Side-chain mutations in a minibinder against a carrier domain-containing protein

The target is a carrier domain-containing protein.

Target sequence: MSLSKDELIRYIRSELNIDTVLEGDTELFSTGMLDSVAMVGLISFVEQHAGVRVQPGDVTLENFDSVDAILAYVQSLD

Starting binder sequence: NEEEERAIKVFLLFKAGGIVMALLNVSRFSDEQILAKLEDVMKDAKKLVEITGNKNAKKLYEIVEKLYKEFKKGNKKEVEKIRKEIEKFMEEMQ

Predicted structure:
Amino acid sequence: MSLSKDELIRYIRSELNIDTVLEGDTELFSTGMLDSVAMVGLISFVEQHAGVRVQPGDVTLENFDSVDAILAYVQSLD
Amino acid sequence: NEEEERAIKVFLLFKAGGIVMALLNVSRFSDEQILAKLEDVMKDAKKLVEITGNKNAKKLYEIVEKLYKEFKKGNKKEVEKIRKEIEKFMEEMQ
């Protein structure tokens, strides 16, 4: 099962309580918009909806600091 | 739930691994940088304990708090001992 950009943006806005417009390159963690609890929720969401297993060594800003980065990371695991 | 528990484990393994790598590569970091990394992990683990009550988050917090204190003292032997405790913590979670 693949994860779409729209599904990921919807999750971040709805479940992580972000009410601003999110673009694919909006910085999520380096700006402090999301915190460690949000990161745990995001990992869980990605694994469940994309059907992948996130490795601990992959939980980096390069892979998780934007919607585009997360989608690219998930695609690399498919 | 099980998905949340796995996500917490993945996150804690990431944080614990980062500490171990920093301690094994101390020539790359100043003391201040290492202390900042430990403070960051304590902050993250504490928040997870407060929100979730997760026992592994609490255990990591306690180990890193001890590491922080001994690192500030310059107690290199105790720091190495605690690094091995973190490695064992990581093994238990796998």

All structures and binding effects described here are computed, not measured.

The first candidate mutates binder Asp44 to Met and Leu48 to Tyr, both in helix 2, and is predicted to bind worse than the starting design. Originally, Asp44 rests against target Ser36 and Leu48 against target Val40. With the two larger side chains, the binder cannot be placed reliably, and their separate effects are unknown. The starting design remains the running best.

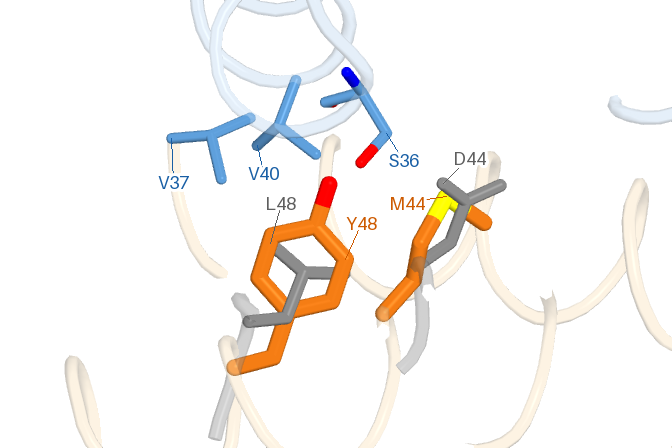
Binder Asp44 to Met and Leu48 to Tyr, with old side chains in gray, new ones in orange, and target Ser36, Val37 and Val40 in blue. Dashes in these pictures mark polar contacts in a single prediction; the text follows the consensus of the predictions, so the two can differ.

Mutating Lys47 to Tyr in binder helix 2 is disfavored by the calculation. The lysine forms a salt bridge with target Asp35 and lies against target Val37. No dependable complex emerges for the tyrosine, whose rigid ring may fit this spot less well than a flexible, charged chain.

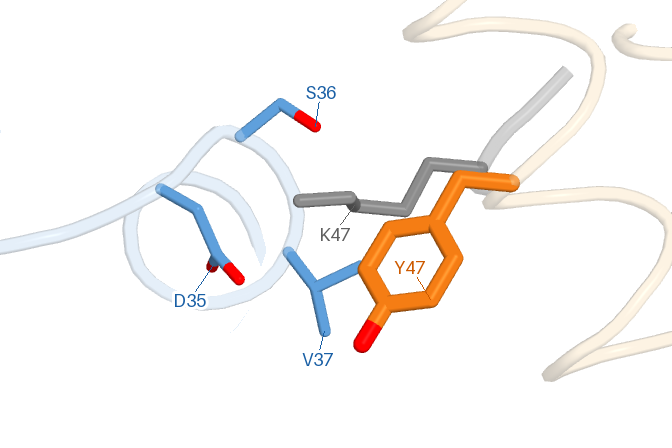
Binder Lys47 to Tyr beside target Asp35, Ser36 and Val37.

In binder helix 1, Arg6 to Asn gives a candidate that is inferior by the score. Arginine makes a salt bridge with target Glu47, hydrogen bonds to the backbone of target Val54, and lies along target Arg53 despite their like charges. The new binding geometry is uncertain, but asparagine is neutral and probably too short to span these partners.

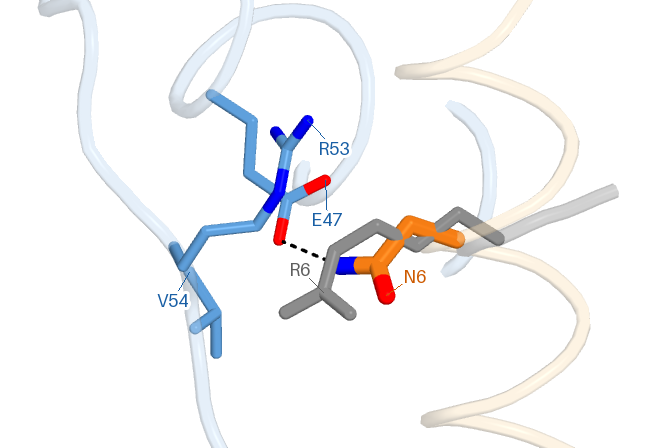
Binder Arg6 to Asn with target Glu47, Arg53 and Val54.

When binder Leu48 to Tyr is made alone, the predicted effect is strongly negative. Leucine gives target Val40 an aliphatic partner, and a longer aromatic side chain with a polar tip may not fit there, although the model is too uncertain to show this. The tyrosine is thus enough to cause a loss without the earlier mutation at binder position 44.

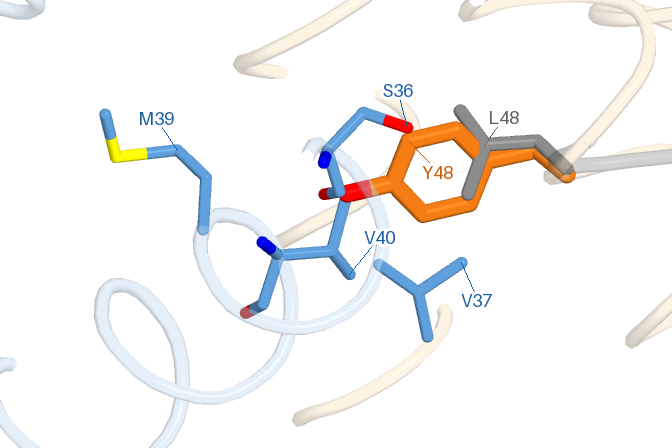
Binder Leu48 to Tyr, overlaid on the earlier design's pose, with target Ser36, Val37, Met39 and Val40.

The next candidate combines Ala7 to Met with Phe14 to Val in binder helix 1 and is predicted to bind worse. Ala7 nestles against Val40, Ile43 and Ser44 on a target helix, while Phe14 covers target Pro56 and Val59. Methionine could crowd the first site and valine could underfill the second, but neither can be singled out, and no trustworthy arrangement is found.

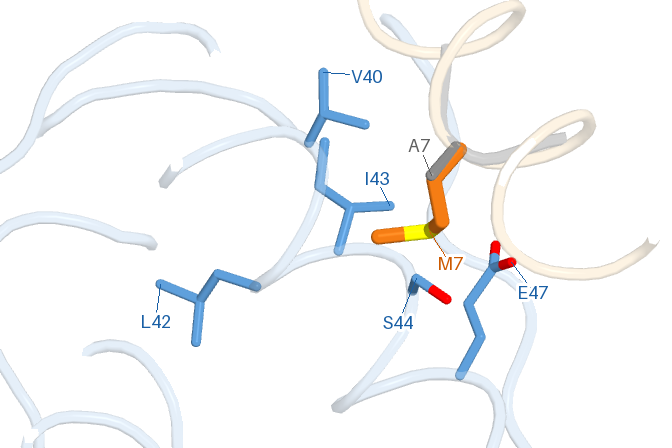
Binder Ala7 to Met, overlaid on the earlier design's pose, near target Val40, Ile43 and Ser44.

The calculation disfavors binder Ala7 to Glu. The methyl group that meets target Val40, Ile43 and Ser44 gives way to a longer, charged side chain, and the binder's placement becomes doubtful. A likely cost is stripping water from a carboxylate in a tight, largely nonpolar space.

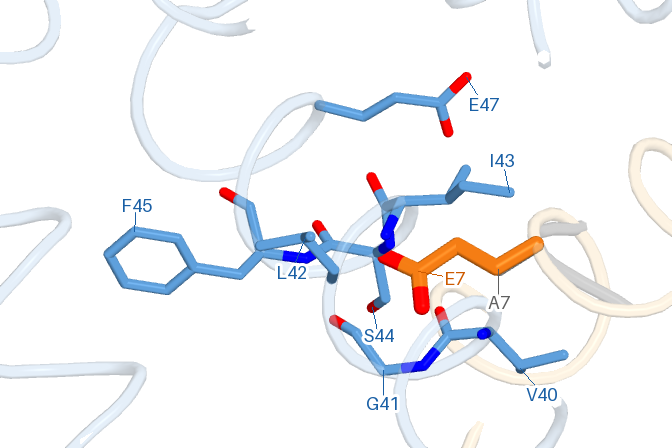
Binder Ala7 to Glu, superimposed on the earlier design's pose, with target Val40, Ile43, Ser44 and Glu47.

With binder Arg6 to His, the predicted effect is negative. The resulting contacts cannot be read with confidence, but histidine, like asparagine, is shorter than arginine, and it is mostly uncharged at neutral pH. Both results suggest that engaging target Glu47 and the backbone of target Val54 together takes length and a positive charge.

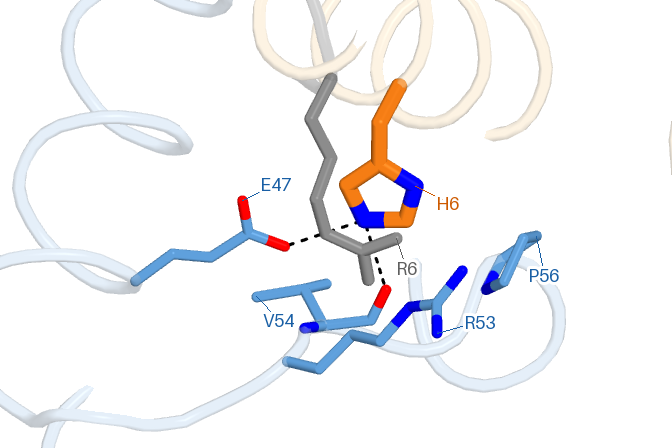
Binder Arg6 to His among target Glu47, Arg53, Val54 and Pro56.

Mutating Glu3 to Ala, near the start of binder helix 1, yields a candidate that is far superior by the score. The glutamate only grazes target Ser44, whereas the alanine settles against target Gln48. Removing a charge with no evident partner may let this end of the helix sit more comfortably, and alanine also favors helical structure. This candidate becomes the running best, and Ala3 is carried forward.

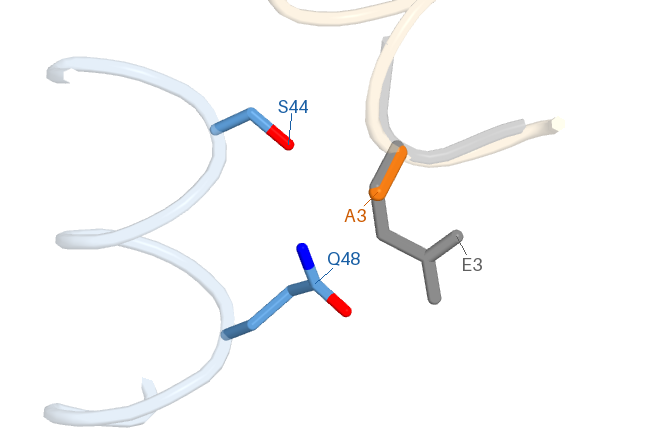
Binder Glu3 to Ala with target Ser44 and Gln48.

On this background, Ile8 to Tyr in binder helix 1 is strongly disfavored by the calculation. Isoleucine makes only glancing contact with target Val40, and the tyrosine candidate has no well-defined bound position. So light a contact does not explain so large a loss, though the ring might disturb the binder's own packing.

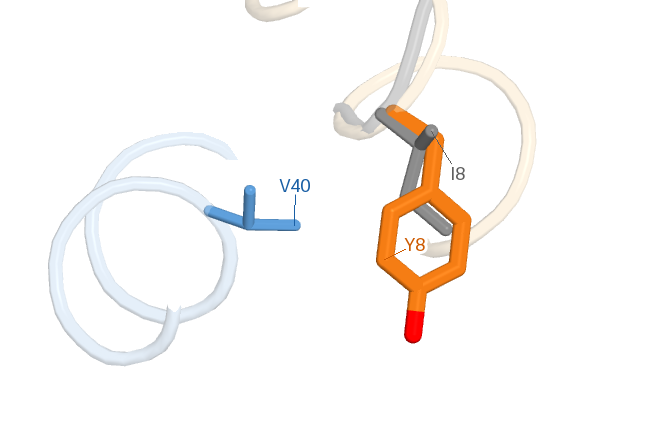
Binder Ile8 to Tyr next to target Val40.

A candidate with Leu13 to Tyr in binder helix 1 is predicted to bind much worse. Leucine leans on target Pro56, and tyrosine keeps that contact while also reaching target Gly57. Elsewhere, however, binder Val10 loses its contact with target Val54, and binder Phe14 parts from target Pro56. The larger ring appears to gain its contact at the expense of its neighbors' fit.

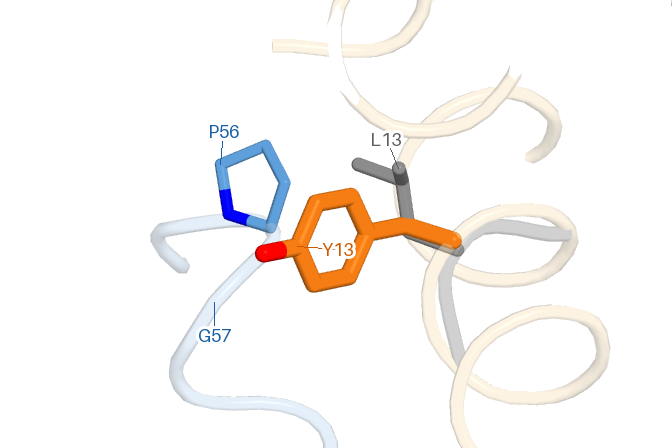
Binder Leu13 to Tyr, with the old binder overlaid on the new pose, beside target Pro56 and Gly57.

Pairing binder Val10 to Ala with Lys47 to Glu has a strongly negative predicted effect. In the running best, Val10 sits among target Ile43, Val54 and Pro56, and Lys47 pairs with target Asp35. Alanine may leave a hydrophobic gap, while glutamate reverses a charge. The modelled complex is unreliable, and this candidate alone cannot apportion the loss.

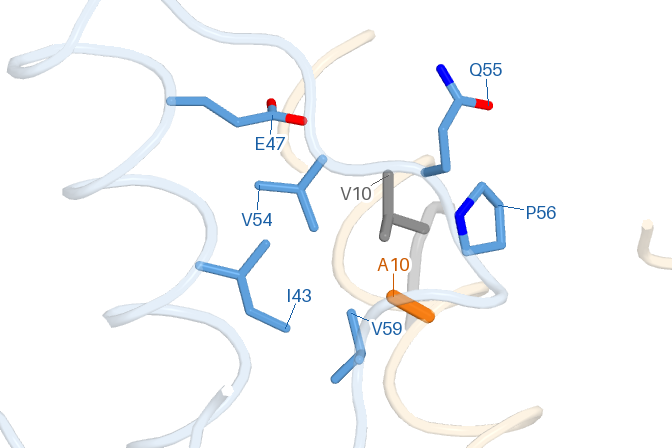
Binder Val10 to Ala facing target Ile43, Val54 and Pro56.

Ile51 to Lys, in binder helix 2, is favored by the calculation. Both side chains lie against target Val37, so the contacts do not explain the gain. Possibly lysine's methylene groups preserve the packing while its charged tip suits the surrounding water. Lys51 joins Ala3 in the running best.

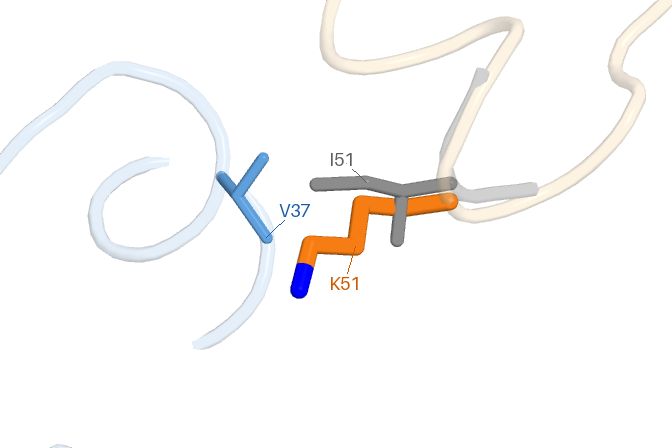
Binder Ile51 to Lys beside target Val37.

Changing Phe11 to Gln in binder helix 1 makes the candidate far inferior by the score. The phenyl ring spreads across target Ser36, Met39 and Val40, and without it the prediction settles on no clear binding mode. A narrower, polar glutamine presumably cannot cover this mostly hydrophobic helix face as well.

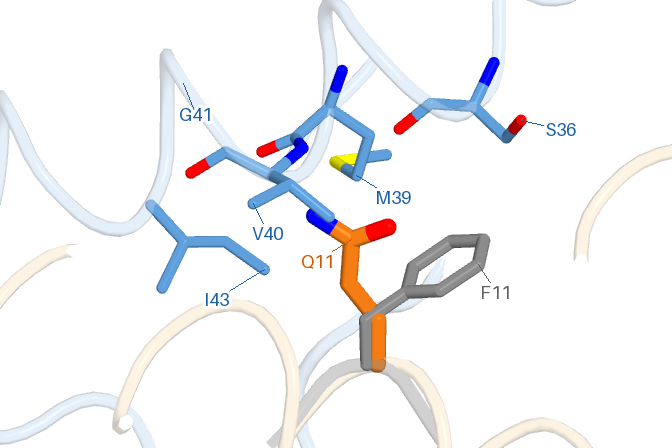
Binder Phe11 to Gln, overlaid on the earlier design's pose, with target Ser36, Met39, Val40 and Ile43.

A candidate carrying Lys47 to Glu and Leu48 to Ile in binder helix 2 is predicted to bind better. The salt bridge to target Asp35 is replaced by a close approach of like charges, but binder Glu47 now hydrogen bonds to both the side chain and the backbone of target Ser36. Binder Asp44 also gains a backbone hydrogen bond with that serine. Ile48 touches target Val40, where leucine touched both Val37 and Val40. The new hydrogen bonds may outweigh the repulsion, or isoleucine may seat the helix better, since neither mutation is tested alone. Both pass into the running best.

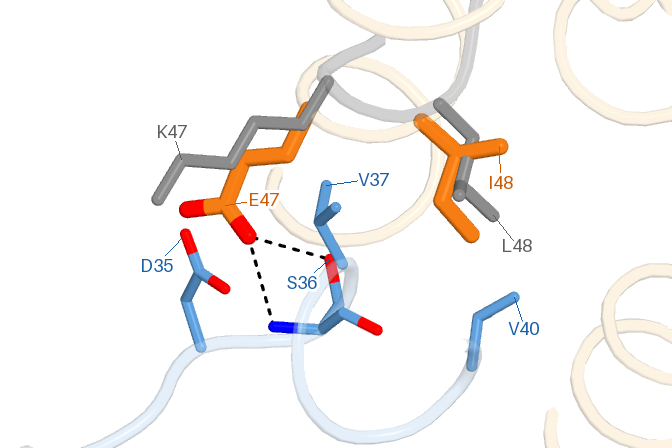
Binder Lys47 to Glu and Leu48 to Ile with target Asp35, Ser36, Val37 and Val40.

The calculation strongly disfavors binder Phe14 to Ile together with Asp44 to Leu. In the running best, Phe14 reaches target Pro56, Val59 and Thr60, and Asp44 lies against target Ser36. The candidate cannot be positioned with any certainty. Its loss could reflect the missing ring, a nonpolar leucine in a polar setting, or both.

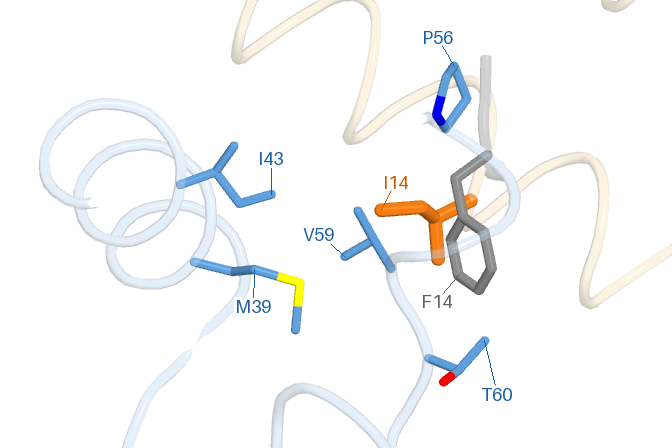
Binder Phe14 to Ile near target Pro56, Val59 and Thr60.

For binder Arg6 to Tyr combined with Ala7 to Val, the predicted effect is strongly negative. Tyrosine cannot reproduce the salt bridge to target Glu47, and branched valine may be too wide for the space against target Val40, Ile43 and Ser44. No credible complex is available to distinguish these explanations.

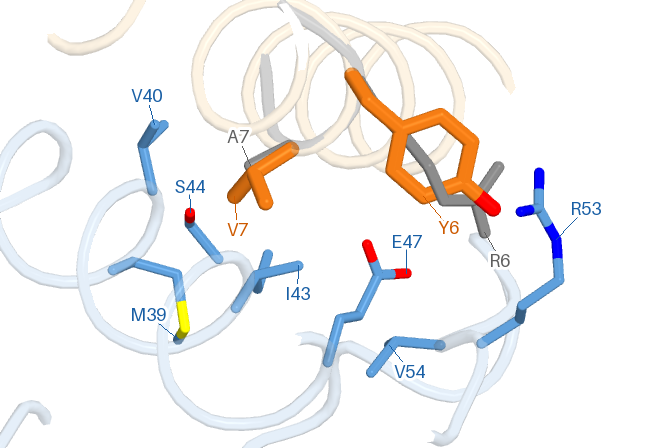
Binder Arg6 to Tyr and Ala7 to Val, superimposed on the earlier design's pose, with target Val40, Ile43, Ser44, Glu47, Arg53 and Val54.

With Phe14 to Arg, the binder is predicted to bind much worse. A flexible, charged side chain replaces the ring that covers target Pro56, Val59 and Thr60, leaving the bound arrangement unresolved. This single mutation suggests a preference for a broad nonpolar group, consistent with the paired mutations that put valine or isoleucine here.

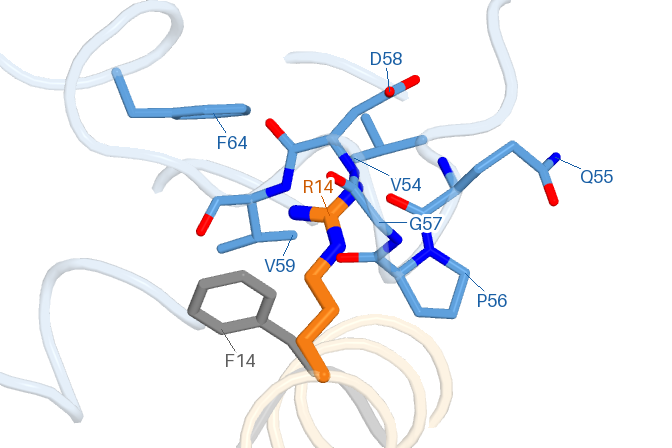
Binder Phe14 to Arg, overlaid on the earlier design's pose, near target Pro56, Asp58, Val59 and Phe64.

Binder Ala7 to Glu, now made on the current running best, is far inferior by the score. Alanine still fits against target Val40, Ile43 and Ser44, and glutamate again leaves the docking in doubt. The mutations adopted elsewhere do not appear to make room for a long, charged side chain.

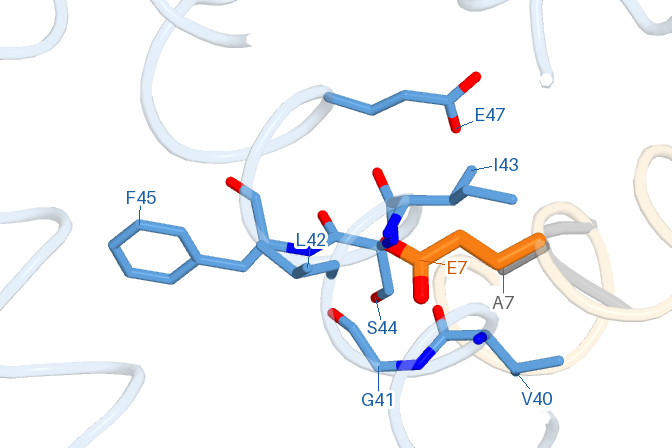
Binder Ala7 to Glu, overlaid on the earlier design's pose, facing target Val40, Ile43, Ser44 and Glu47.

The best design overall carries Glu3 to Ala, Lys47 to Glu, Leu48 to Ile and Ile51 to Lys. It is predicted to bind far better than the starting design, and its interface is modelled with confidence.

Final binder sequence: NEAEERAIKVFLLFKAGGIVMALLNVSRFSDEQILAKLEDVMKDAKEIVEKTGNKNAKKLYEIVEKLYKEFKKGNKKEVEKIRKEIEKFMEEMQ

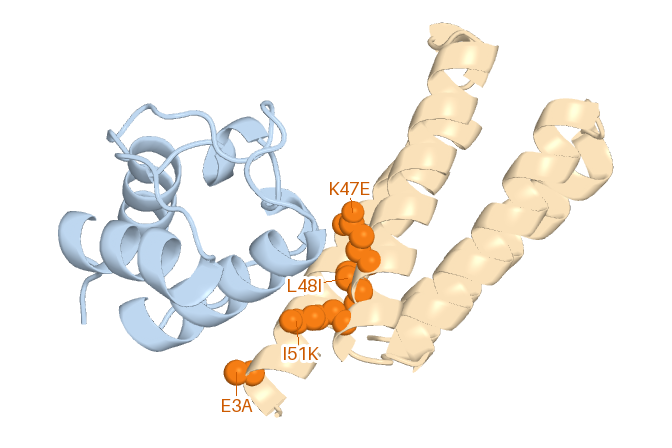
The whole final complex, with the target in pale blue, the binder in pale orange, and side chains that differ from the start as orange spheres.

Against this target, the predictions favor a closely fitted nonpolar face on binder helix 1. A small Ala7 meets target Val40, Ile43 and Ser44, and the rings of Phe11 and Phe14 cover the patches around target Met39 and Pro56, respectively. Aliphatic Ile8, Val10 and Leu13 complete the face. Near the start of the helix, alanine is preferred to glutamate at binder position 3, and a long, positive Arg6 links target Glu47 with the backbone of target Val54.

On binder helix 2, the favored combination places polar Asp44 and Glu47 at target Ser36, aliphatic Ile48 at target Val40, and Lys51 along target Val37. It does without a salt bridge to target Asp35. In the binder, the predictions argue against bulk or charge at position 7, shorter neutral residues at 6, polar or charged replacements for the rings at 11 and 14, and tyrosine at 8, 13, 47 or 48.